The target is a thioredoxin family protein from Ornithobacterium rhinotracheale. Its binding site is a mostly helical surface of charged, polar and hydrophobic side chains.

Target sequence: MVENYLNQSLTWEEYIAHINDVIANGDQSDDKYQYYDLNLKRIERLLKKTTLSPEQEERVKKLDKKVILFAITEGWCGDAAQILPVVEVLANQSPKLDTAFILRDSSDYIEHHLTNGGKSIPIVVGVDAETKEEIFVWGPRPEWAKTLLAEYKAGKMNHDEFVIELQKSYNKDKGNAIINEFLDLLEK

Starting minibinder, 67 residues: IEFIIVFSDSEDDKEDFRRTVEEFAGLARRQGLTAAEALREFLAQFARQQGEPPEEAREIAAEIINR

The binder's N-terminal loop and first helix lie against two target segments, roughly Tyr33 to Arg45 and His159 to Lys174. All structures and outcomes here are computed predictions, not assay results. Each variant mutates the current lead, the best binder so far.

The first variant is Ile4→Ala/Gln49→Phe. In the loop, Ile4 rests on target Val163 and Ile164, while Gln49, in the second helix, grazes target Asp160 and Ile164. The pair comes out behind in the prediction, with no reliable bound pose. Lost hydrophobic contact or added bulk could be responsible.

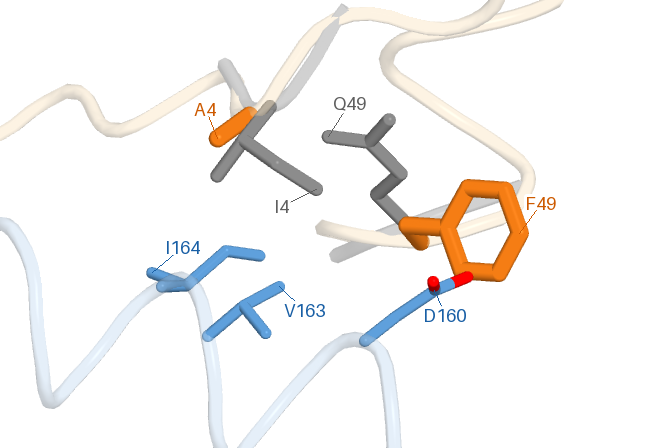
Ile4→Ala/Gln49→Phe is overlaid on the lead's pose, with old side chains gray, new ones orange, and target Asp160, Val163 and Ile164 blue. These views use one predicted model apiece and draw its polar contacts as dashes; the text follows the consensus of the predictions, so the two can differ.

Ile4→Met/Asp16→His changes the same isoleucine and a first-helix aspartate that forms a salt bridge with target Arg42 and hydrogen bonds to Gln167 and Asn171. It is far inferior by the score, and its placement is uncertain. Losing the negative charge may contribute.

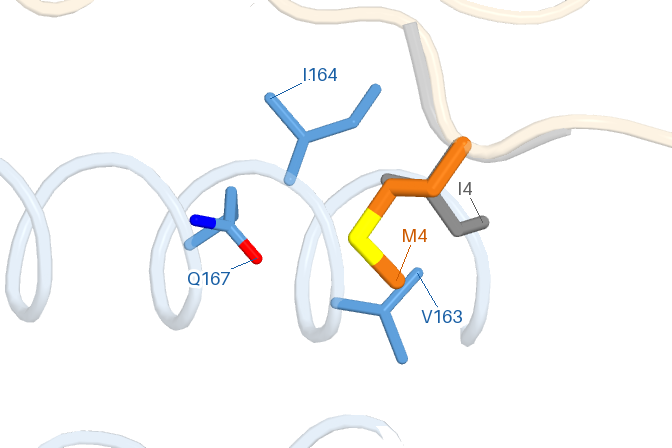
Ile4→Met is overlaid near target Val163, Ile164 and Gln167.

Asp16→Ala alters only the partner of target Arg42. It comes out far behind, again without a dependable pose. The carboxylate, with its polar contacts, is probably an anchor.

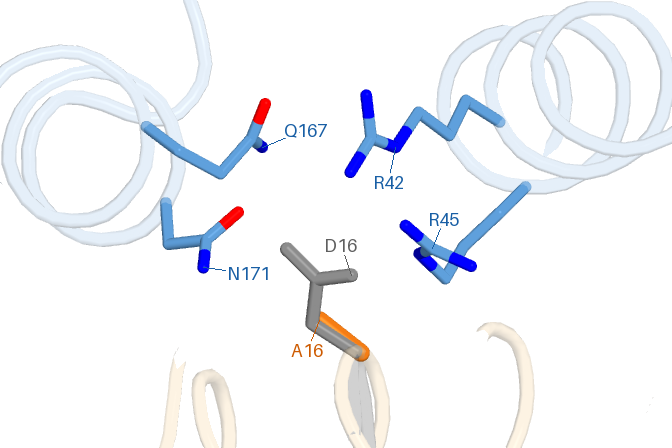
Asp16→Ala is overlaid near target Arg42, Gln167 and Asn171.

Asp16→Ser/Gln49→Ser replaces that aspartate and the glutamine bordering target Asp160 and Ile164. The prediction puts it far behind and cannot settle its position. Serine can hydrogen-bond, but presumably cannot stand in for a charge.

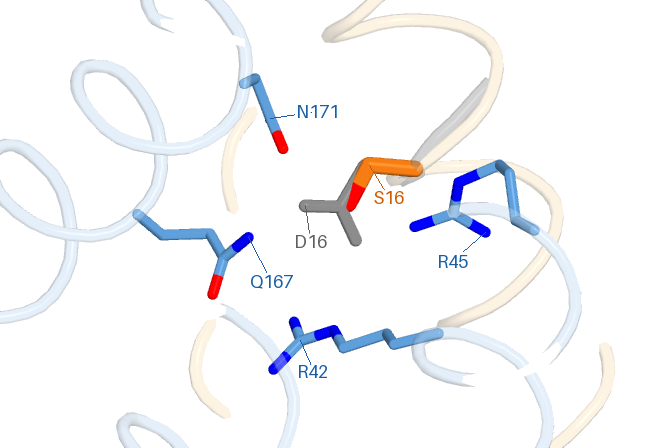
Asp16→Ser is overlaid near target Arg42, Gln167 and Asn171.

Val6→Phe enlarges a loop residue lying against target Gln167 and Lys168. By the score it is far inferior. No clear pose emerges, perhaps because the ring does not fit.

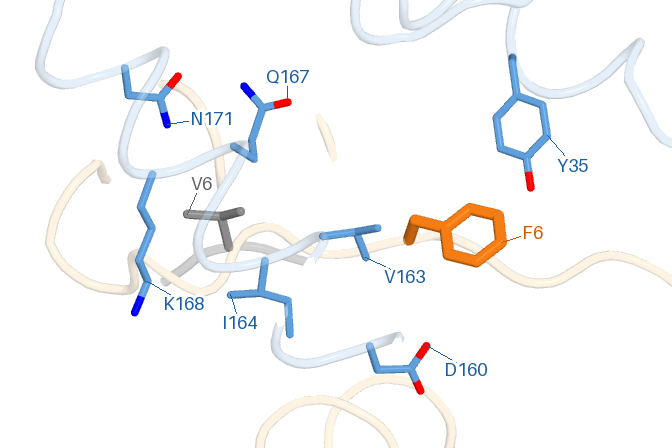
Val6→Phe is overlaid near target Ile164, Gln167 and Lys168.

In Glu2→His/Glu15→Asp, the loop glutamate makes backbone hydrogen bonds to target Gln34 and Tyr35, and the helical one brushes target Arg45. This variant comes out ahead and becomes the current lead. His2 keeps those bonds, and Asp15 just reaches target Lys49, so the contacts do not explain the gain.

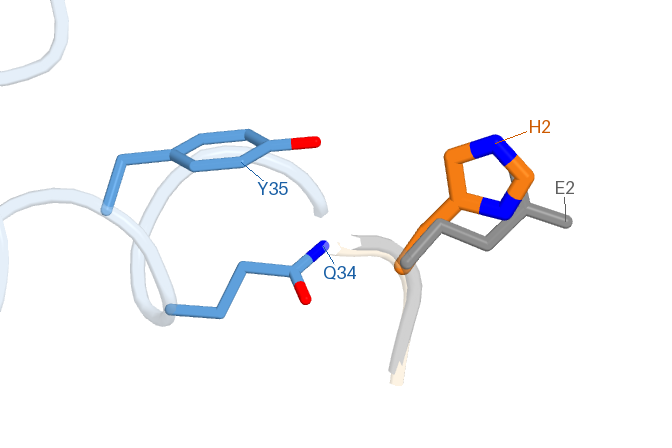
Glu2→His is shown beside target Gln34 and Tyr35.

Glu23→Ala trims a first-helix residue that touches target Leu38 and pairs with Lys41, but also lies against the like-charged Asp37. Far superior by the score, it takes over as lead. Ala23 still contacts target Asp37 and Leu38, so relief of repulsion probably outweighs the lost salt bridge. Elsewhere, binder Arg19 leaves target Arg45 for Lys41, binder Val6 gains target Ile164, and binder Asp16 loses its hydrogen bonds but keeps its salt bridge.

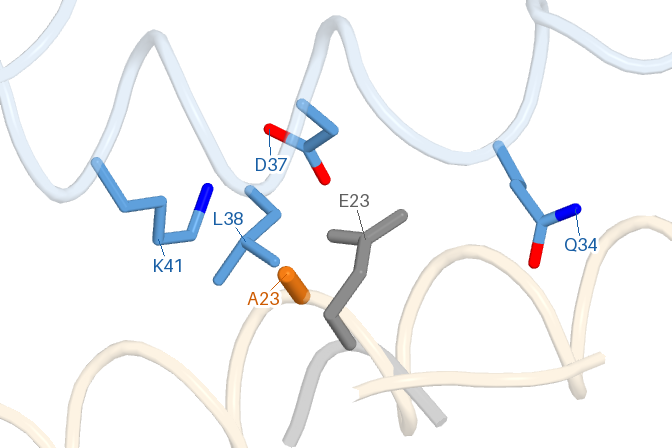
Glu23→Ala is shown with target Asp37, Leu38 and Lys41.

Asp15→Pro/Ala23→Arg changes that alanine and an aspartate now paired with target Arg45 and Lys49. It falls far behind in the prediction, with no trustworthy pose. Proline may disturb the helix while removing salt bridges, and arginine may crowd the site.

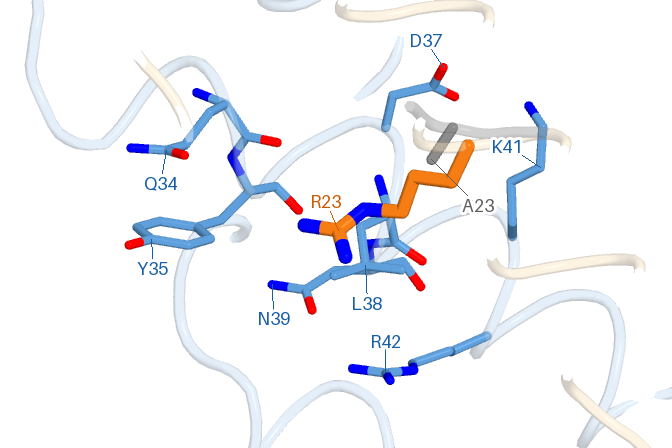
Ala23→Arg is overlaid near target Asp37, Leu38 and Lys41.

Ile4→Arg/Arg19→Leu replaces the isoleucine on target Asp160, Val163 and Ile164, and the first-helix arginine on target Lys41. It comes out far ahead and is carried forward. Arg4 retains the packing, adding a salt bridge to target Asp160 and a hydrogen bond to His159. Leu19 lies along target Lys41, Arg42 and Arg45. Both may help, since positive charge leaves a basic patch and appears beside an acid.

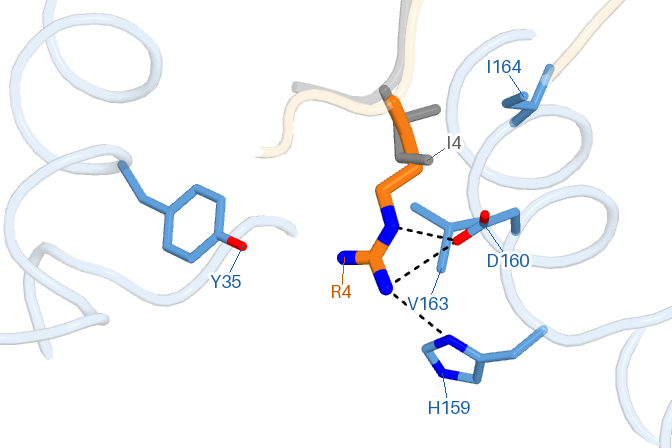
Ile4→Arg is shown with target His159, Asp160, Val163 and Ile164.

Ile5→Lys/Ala23→Ile alters a loop residue skimming target Ile164 and the alanine against target Asp37 and Leu38. The result is far inferior by the score and cannot be placed reliably. A branched side chain may be too large at position 23, though the lysine could also matter.

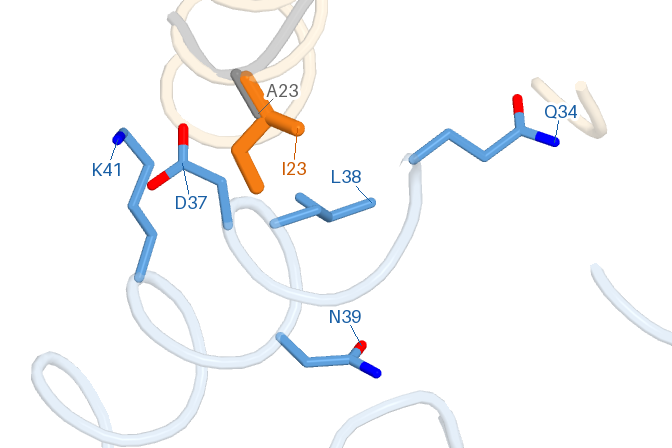
Ala23→Ile is overlaid near target Asp37, Leu38 and Lys41.

Arg4→Met/Gln49→Met exchanges the partner of target His159 and Asp160, plus a glutamine now resting on target Ile164. The prediction places it behind. Met4 touches target Val163 and Gln167, while Met49 keeps the glutamine's contact, so the lost polar bonds are the likelier cause.

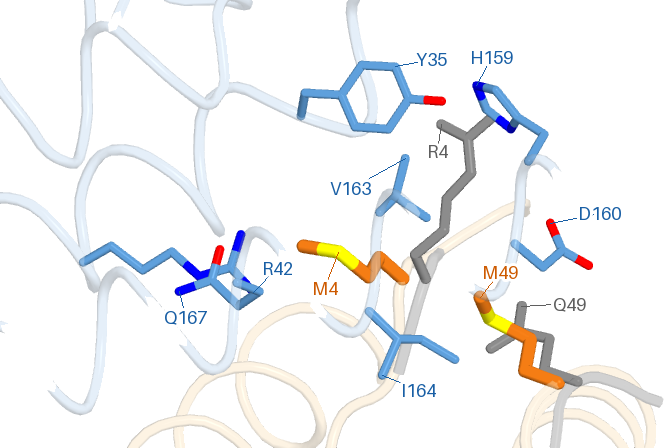
Arg4→Met/Gln49→Met is shown with target Asp160, Val163, Ile164 and Gln167.

Arg4→Lys offers target His159 and Asp160 a different basic side chain. It comes out about level, and the lead keeps arginine. Lys4 preserves the salt bridge and packing on target Asp160 and Val163, suggesting that the lost His159 and Ile164 contacts are dispensable.

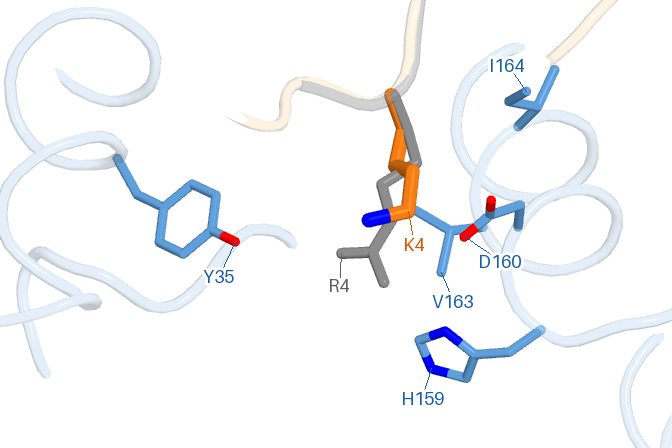
Arg4→Lys is shown with target His159, Asp160 and Val163.

Asp16→Thr/Arg30→Asn changes the partner of target Arg42 and a first-helix arginine at the fringe of target Gln28, Tyr33 and Asp37. It trails far behind, its pose unresolved. This fits the earlier losses of the Asp16 carboxylate, although Asn30 may contribute.

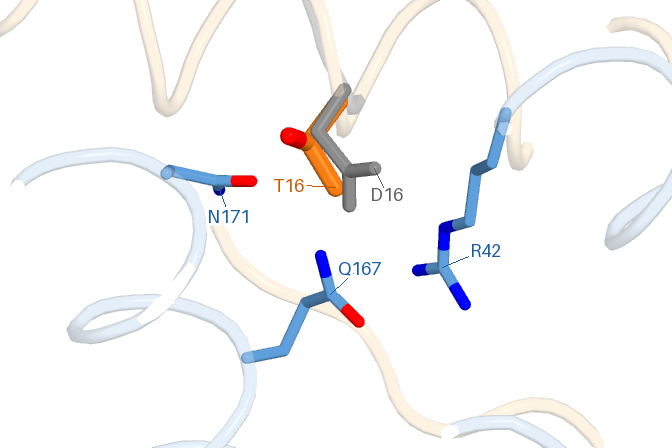
Asp16→Thr is overlaid near target Arg42, Gln167 and Asn171.

Leu19→Glu/Thr20→Trp replaces the leucine on the target's basic patch and a neighbor lightly touching target Leu38 and Arg42. By the score, the variant is far inferior. Glu19 pairs with target Arg45, but binder Asp12 and Asp15 lose that partner. Trp20 meets target Leu38, but binder Phe3 loses it. The new side chains seem to displace existing contacts, a cost that salt bridges gained elsewhere do not offset.

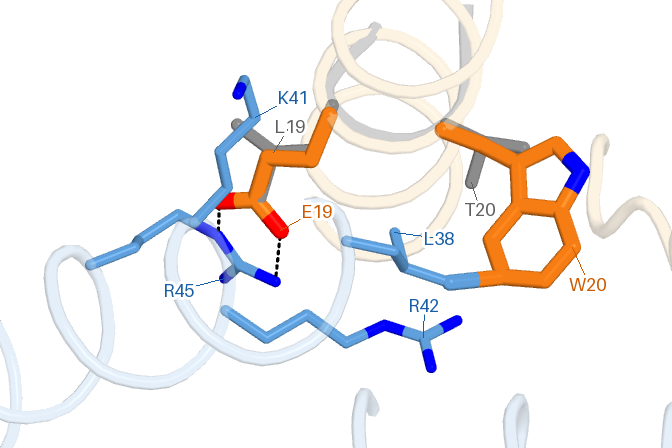
Leu19→Glu/Thr20→Trp is shown with target Leu38, Lys41, Arg42 and Arg45.

In Asp12→Gln/Ala23→Tyr, the first-helix aspartate bridges target Arg45 and Lys174 and touches Asn171, while the alanine faces target Asp37 and Leu38. The variant comes out far behind. Gln12 loses both salt bridges. Tyr23 adds contact with target Lys41 and a hydrogen bond to the Gln34 backbone, yet binder Arg4 and Asp16 lose packing. Lost charge, added bulk or both may be responsible.

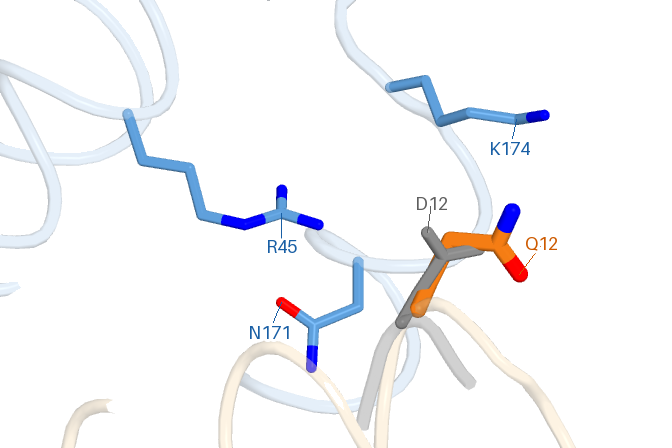
Asp12→Gln is shown with target Arg45, Asn171 and Lys174.

His2→Phe/Glu22→Ile alters the loop residue with a backbone bond to target Gln34 and a first-helix glutamate against target Lys41. It proves far inferior by the score, with no convincing pose. Removing an acid beside lysine may be costly, but neither mutation is tested alone.

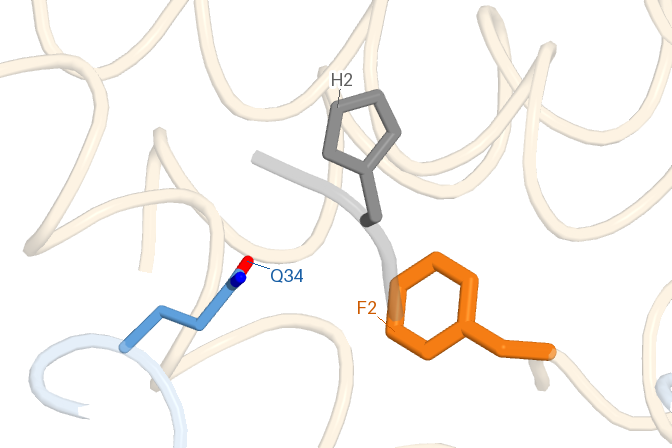
His2→Phe is overlaid near target Gln34.

The best design overall is Glu2→His/Ile4→Arg/Glu15→Asp/Arg19→Leu/Glu23→Ala, which comes out far ahead of the start and has a confidently predicted interface.

Final sequence: IHFRIVFSDSEDDKDDFRLTVEAFAGLARRQGLTAAEALREFLAQFARQQGEPPEEAREIAAEIINR

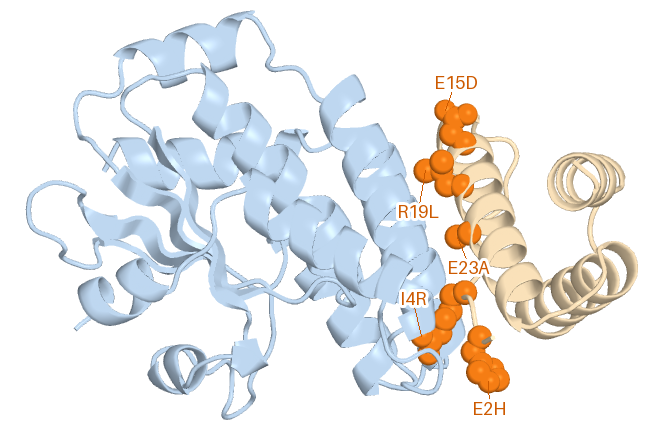
The final complex shows the target in pale blue, the binder in pale orange, and side chains changed from the start as orange spheres.

The predictions favor a first helix whose acids meet the target's bases: Asp16 against Arg42 above all, with Asp12 and Asp15 at Arg45, and Asp12 also at Lys174. They prefer a small residue, alanine, at binder position 23 against target Asp37 and Leu38. Leucine at binder position 19 is favored together with arginine or lysine at position 4, which pairs with target Asp160. In the loop, position 2 makes a backbone bond to target Gln34, Phe3 covers target Leu38, and a compact Val6 fits target Ile164, Gln167 and Lys168. The predictions argue against removing the binder's charge at position 16, placing a bulky ring at 6 or putting an acid at 23. Less certainly, since the evidence comes from paired mutations, they also disfavor large residues at 20 and 23 and the loss of the acids at 12, 15 and 22.